A nanobody against a Mesorhizobium VapC toxin

The target is a VapC family toxin from a Mesorhizobium type II toxin-antitoxin system: MYLLDTSIVSDVQRRLPKPTAWLASVDPASINLSVITLGEIERGSPSCTRSIPERGMRLDLWLRELRRDNADRILAVTEDVALSWGRISAGRTRGSADMLIAATAVVHDLILVTRNVADFDETGVTVLNPWTI

The starting binder is a nanobody: DVQLVESGGGLVQPGGSLRLSCAASGFTFSTFVMGWFRQAPGKEREFIGAISPGRSSAFYAVSEKGRFTISRDNSKNTLYLQMNSLRPEDTAVYYCAANEKNRVDGDSFDYWGQGTLVTVSS

Predicted structure:
Amino acid sequence: MYLLDTSIVSDVQRRLPKPTAWLASVDPASINLSVITLGEIERGSPSCTRSIPERGMRLDLWLRELRRDNADRILAVTEDVALSWGRISAGRTRGSADMLIAATAVVHDLILVTRNVADFDETGVTVLNPWTI
Amino acid sequence: DVQLVESGGGLVQPGGSLRLSCAASGFTFSTFVMGWFRQAPGKEREFIGAISPGRSSAFYAVSEKGRFTISRDNSKNTLYLQMNSLRPEDTAVYYCAANEKNRVDGDSFDYWGQGTLVTVSS
């Protein structure tokens, strides 16, 4: 069972070869997303739309499809996730979004799929980089 | 001192099944990613897969088409490899491995067992 980091979701949206091939090799039912990832993609949409309107529209449509197709596997920030986030983040200066995603993976015992494996050192989350496999 | 000791190897007929065990000591087993490797005669060591500390998530590097299953029992400090539908090509020394980096890729393993031989032959 996997949780995709926001960067991997973006890589797949852009159809980059290695993350796309890896995603095709696993059972779709084993793939989970964080609500935080949805928020990060939505945060980026206004800036993309101002710069390249056609790309921004495609991103918005793709996000809507992603939410529809994965509705049962979009994981919320629950009390347990928030408490885990607090433990993981103690004494760190890391961004809150990355650590909330990590906490989600820890609580649900998921392998976090990420390009930036070193960013999750000492969090207790198990990681996989599809770019290096 | 980290120790990993594999057992359960032996002679088995093609199409048979075998369950390997790896007894771990000298570290907090429940916090390590555990993995299985194998090395056939004259070949390089091949990564089979790894399992997260939480037991729910395994990554498989080889296209074994569901023939192999990795599991762990954290209460017994033991890693398992269930092998089904065995073929002569599965003949190898099987190694238990561990890492404390929380990574499931085959290049991240630091601690190794001595191996157990599995022979698949008529």

The site centers on target residues G124 to L128, flanked by D109 and I111 on one side and V117 and D121 on the other. The binder's CDR3 pairs its backbone with target V127, while CDR2 lies over target D109, I111 and L128. Numbering is sequential along each chain, with no antibody scheme. All structures are predicted and every effect is computed from them, with nothing measured. Each mutant is built on the baseline, the best design so far.

P53A changes a CDR2 proline that grazes target T126. The swap is predicted to harm binding, and no reliable pose emerges. So little contact explains little, though the proline may hold the loop in shape.

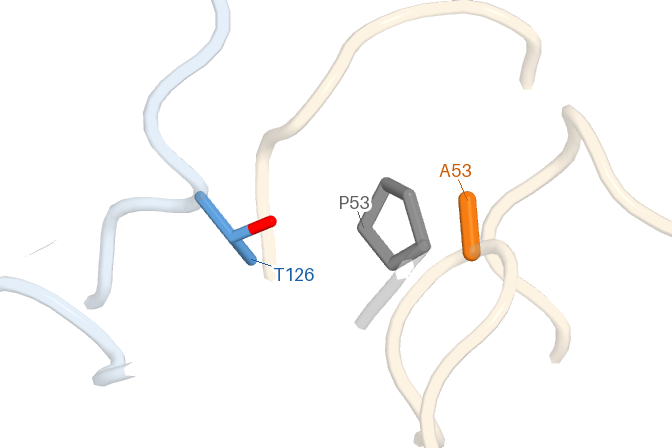
P53A beside target T126, with the old side chain gray, the new one orange and target residues blue. Only one of the repeated predictions is pictured each time, with dashes for its possible hydrogen bonds; the text counts only contacts that most of the models share.

S57I/F59V/R103L alters both loops. Binder S57 hydrogen-bonds to the backbone of target D109 and touches I111, F59 rests on target L128 and I133, and R103 lies against target V117 and forms a salt bridge with D121. Predicted recognition is poorer, with no dependable pose. Losing the polar links could matter, but the swaps cannot be separated here.

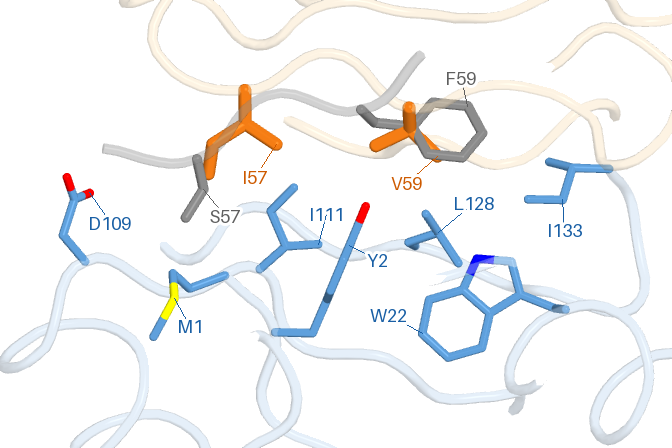
F59V and S57I with target residues including D109, I111, L128 and I133.

D105Y replaces a CDR3 aspartate that just reaches target I133. It appears to impair modelled binding severely, leaving the binder's placement uncertain. The ring may be too bulky for this spot.

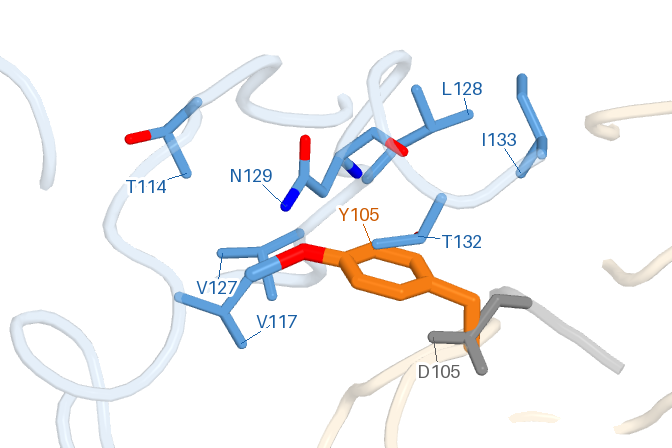
D105Y with target residues including N129, T132 and I133.

S56G/N102L/R103Y changes the salt-bridging arginine and two other contacts. Binder S56 makes a backbone hydrogen bond to target D109, while N102 touches target G124 and V125 and pairs backbones with V127. This mutant is predicted to be a far weaker binder, without a settled pose. Loss of the salt bridge is a plausible, unisolated cause.

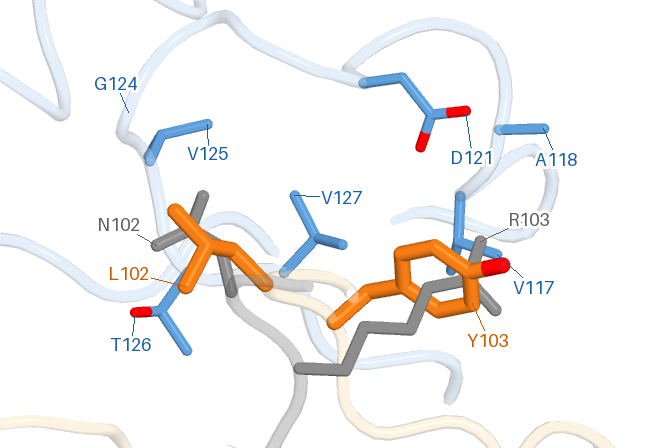
N102L and R103Y with target residues including V117, D121, G124 and V125.

D105N turns the aspartate near target I133 into its neutral amide. It outperforms the baseline in predicted binding and is carried forward. Binder N105 lies against target N129 and hydrogen-bonds to its backbone and to target T132, although binder V104 loses contact with target I111. Unlike aspartate, asparagine can donate hydrogen bonds, and it probably fits where tyrosine does not.

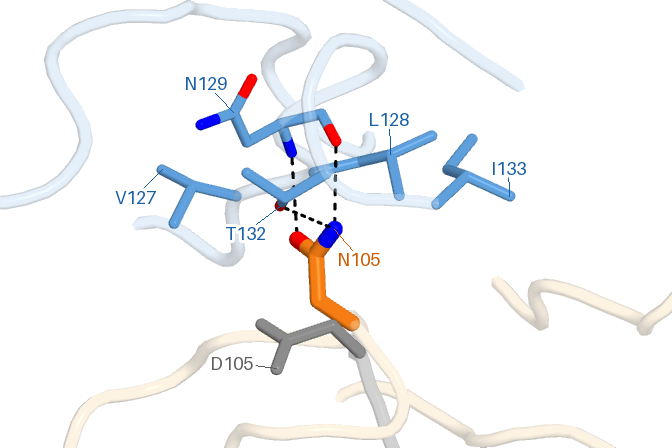
D105N with target V127, L128, N129, T132 and I133.

D107G removes a CDR3 side chain that brushes target T132. Predicted binding strength shrinks sharply, and the pose becomes unreliable. That faint contact does not account for it; glycine may loosen the loop.

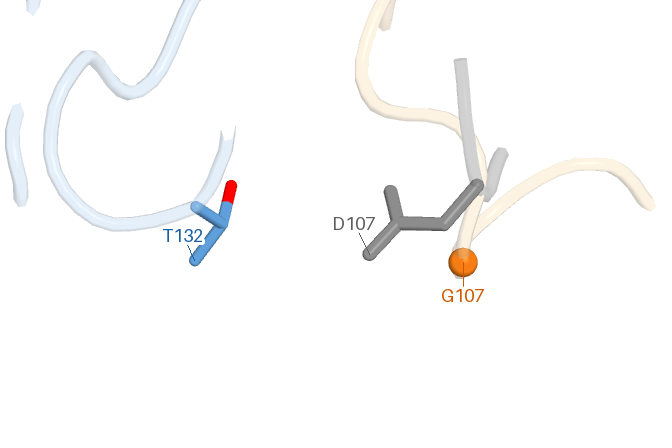
D107G beside target T132.

F59V, now alone, removes the ring resting on target L128 and I133. For predicted binding, the swap is harmful. Valine touches target Y2, I111 and L128 but not I133, which suggests that this hydrophobic patch suits the reach and broad face of phenylalanine.

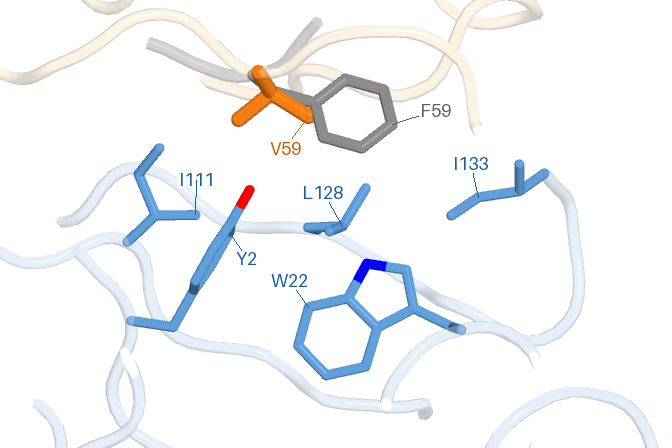
F59V with target Y2, W22, I111, L128 and I133.

S57Y enlarges the serine that bonds to the backbone of target D109 and touches I111. Modelled recognition is poorer. Tyrosine leans on target M1 and D109 but gives up both the hydrogen bond and I111, so a hydroxyl close to the main chain seems to fit better.

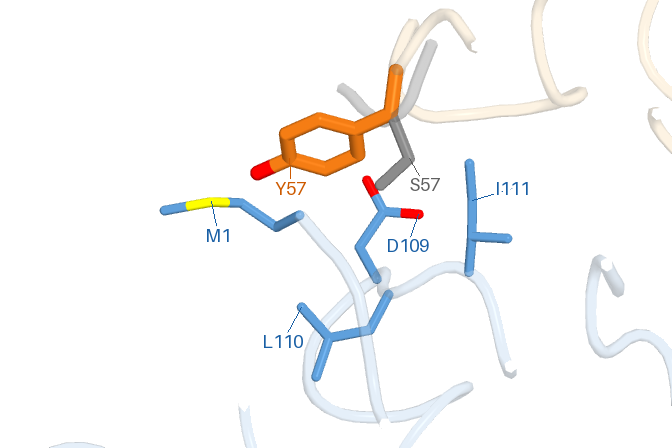
S57Y with target M1, D109, L110 and I111.

V104I adds a carbon to the valine that pairs backbones with target V127 and sits against L128. It appears to impair computed binding. Isoleucine keeps those contacts and adds target I111 and T126, so the contacts do not explain the loss. Crowding beside the paired backbones is one possibility.

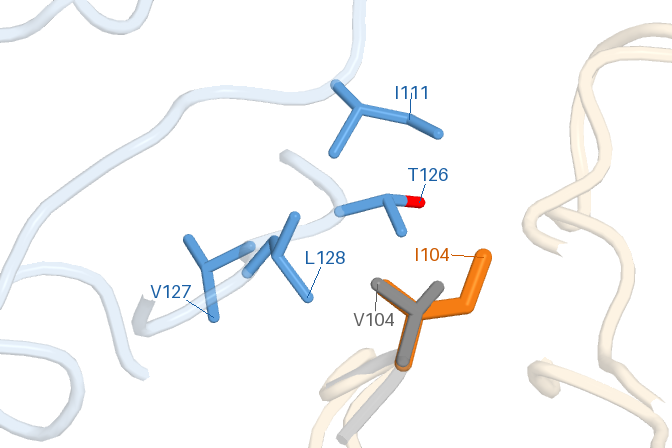
V104I with target I111, T126, V127 and L128.

G54K/S56G/N102L spans both loops. In this baseline, binder G54 skims target D109, S56 hydrogen-bonds to it through backbone and side chain, and N102 only pairs backbones with target V127. The mutant is a stronger predicted binder and becomes the baseline. Leucine keeps the pairing and covers target G124 and V125, while binder K54 and G56 only brush target D109. Nonpolar packing or lysine's charge near the aspartate may help, but neither is isolated. S56G and N102L also appeared in an earlier, far weaker mutant, which casts suspicion on its R103Y.

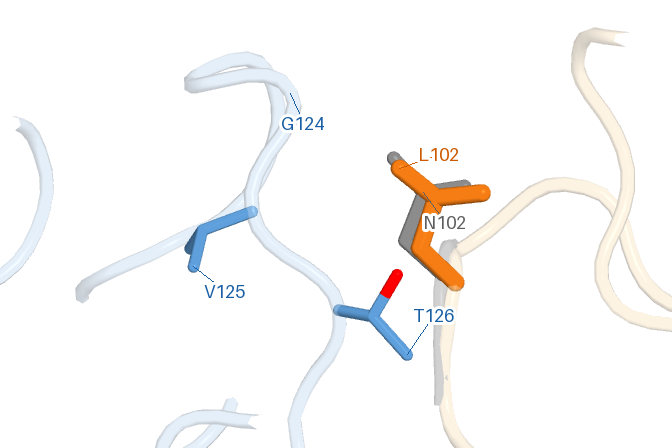
N102L with target G124, V125 and T126.

P53A/S57P/K101I changes the proline near target T126, the serine now simply resting on target I111, and a CDR3 lysine that grazes target D121. It falls far below the baseline in predicted binding, with no trustworthy pose. Relocating a proline could distort CDR2, though the lost charge may also count.

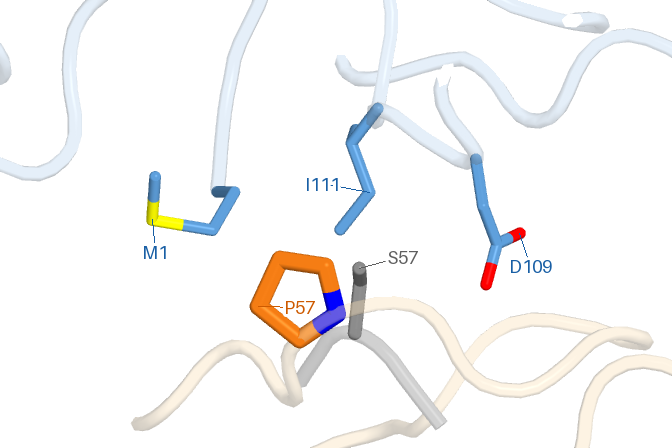
S57P, laid onto the earlier design's pose, with target M1, D109 and I111.

L102D puts a carboxylate where leucine covers target G124 and V125. Expected binding strength drops steeply. The backbone bond to target V127 survives and binder V104 regains target I111, but the packing at 102 is gone. A charge is probably costly to bury on this uncharged surface.

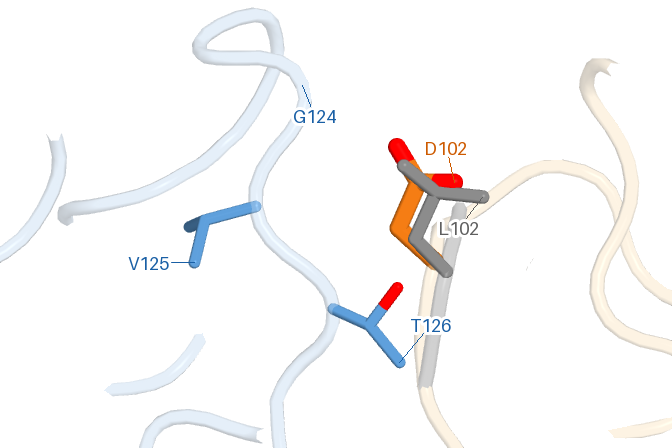
L102D with target G124, V125 and T126.

K101Y replaces only the lysine at the edge of target D121. The swap is very harmful to predicted binding, and no convincing pose remains. Lysine may attract the aspartate without close contact, or the ring may disturb CDR3.

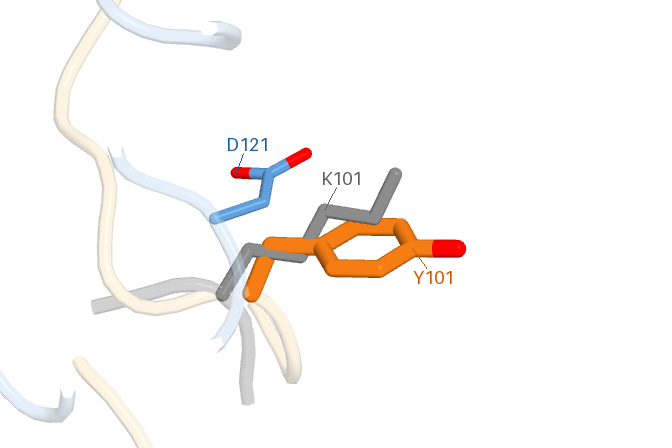
K101Y beside target D121.

F59E/L102F/R103Y changes the ring on target L128 and I133, the leucine on target G124 and V125, and the arginine that touches target V117 and V127 and bridges to D121. Computed recognition is far poorer, and the pose is unresolved. A charge on the hydrophobic patch and a missing salt bridge are both likely liabilities.

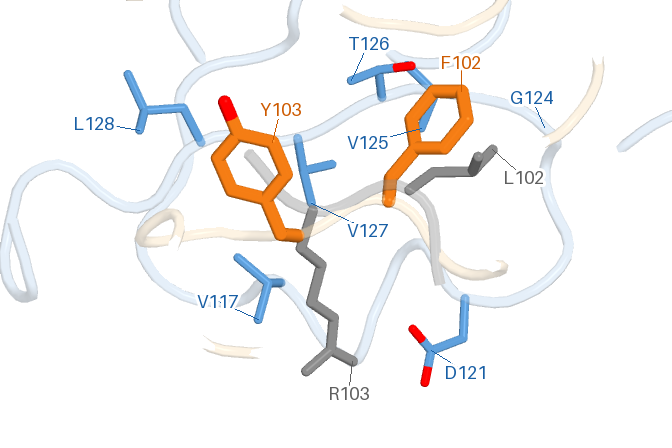
L102F and R103Y, laid onto the earlier design's pose, with target residues including V117, D121, G124 and V125.

L102Y exchanges the leucine over target G124 and V125 for an aromatic. It appears to have little effect on predicted binding, so leucine stays. Tyrosine keeps the same contacts and adds target T126, suggesting there is room for a ring but little reward.

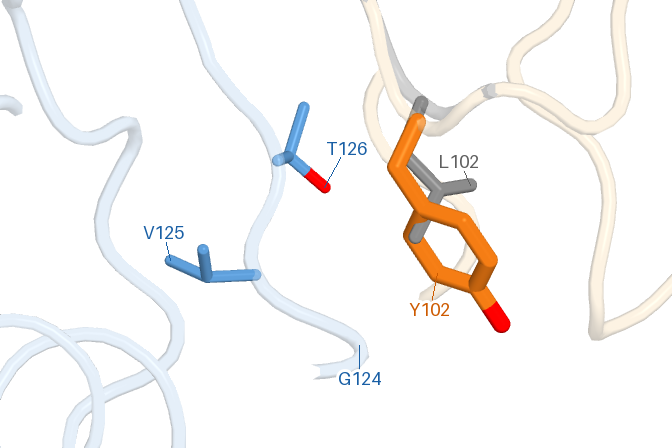
L102Y with target G124, V125 and T126.

R55G strips the side chain from a CDR2 residue whose backbone hydrogen-bonds to target D109. This mutant is predicted to bind more strongly and becomes the baseline. Glycine only skims target D109, while binder V104 regains target I111. The local contacts do not explain the gain; a more flexible turn may let both loops seat better.

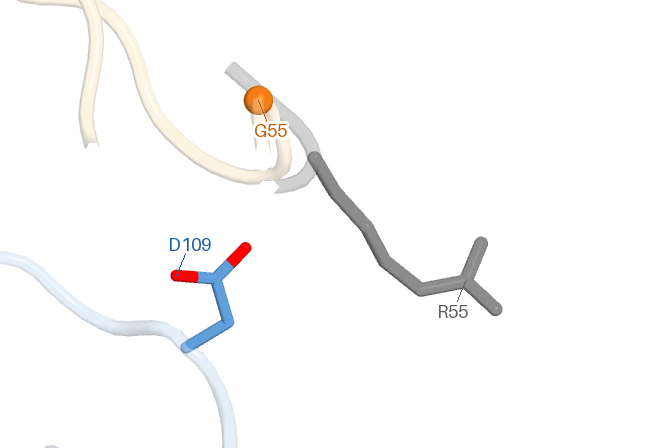
R55G beside target D109.

L102Y, on this new baseline, again replaces the leucine covering target G124 and V125. It roughly matches the baseline in modelled binding and is not kept. The ring again adds target T126, so its tolerance seems independent of the change at binder position 55.

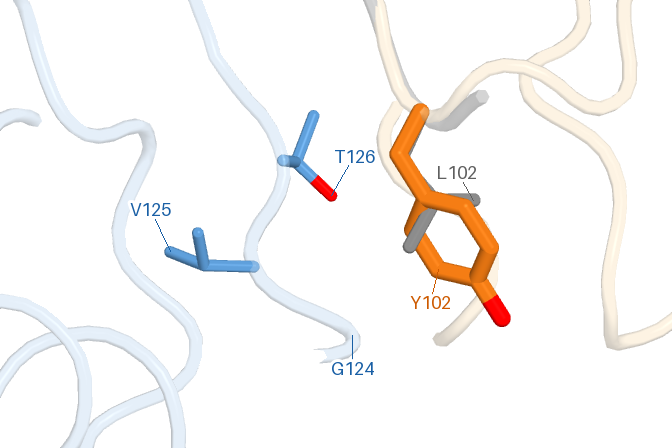
L102Y against target G124, V125 and T126.

The best design overall carries G54K/R55G/S56G/N102L/D105N and has a confidently modelled interface, with predicted binding far better than at the start: DVQLVESGGGLVQPGGSLRLSCAASGFTFSTFVMGWFRQAPGKEREFIGAISPKGGSAFYAVSEKGRFTISRDNSKNTLYLQMNSLRPEDTAVYYCAANEKLRVNGDSFDYWGQGTLVTVSS

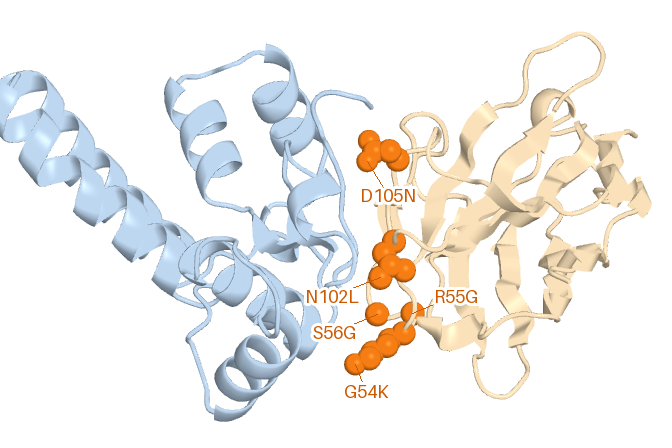
The whole final complex, target pale blue and binder pale orange, with side chains that differ from the start as orange spheres.

The predictions favor a CDR3 that pairs its backbone with target V127 through positions 102 and 104. They prefer leucine or tyrosine at 102 to cover target G124 and V125, valine over isoleucine at 104, and asparagine at 105 to hydrogen-bond with target N129 and T132. Arginine at 103, bridging to target D121, looks worth keeping, although it was only changed in combination. In CDR2, they favor a glycine-rich turn beside target D109, serine at 57 to reach the target backbone, and phenylalanine at 59 over target L128 and I133.

On the binder, they argue against aspartate at 102, a bulky ring at 57 or 105, and casually replacing P53, K101 or D107, which hardly touch the target yet lose predicted binding in every swap tried.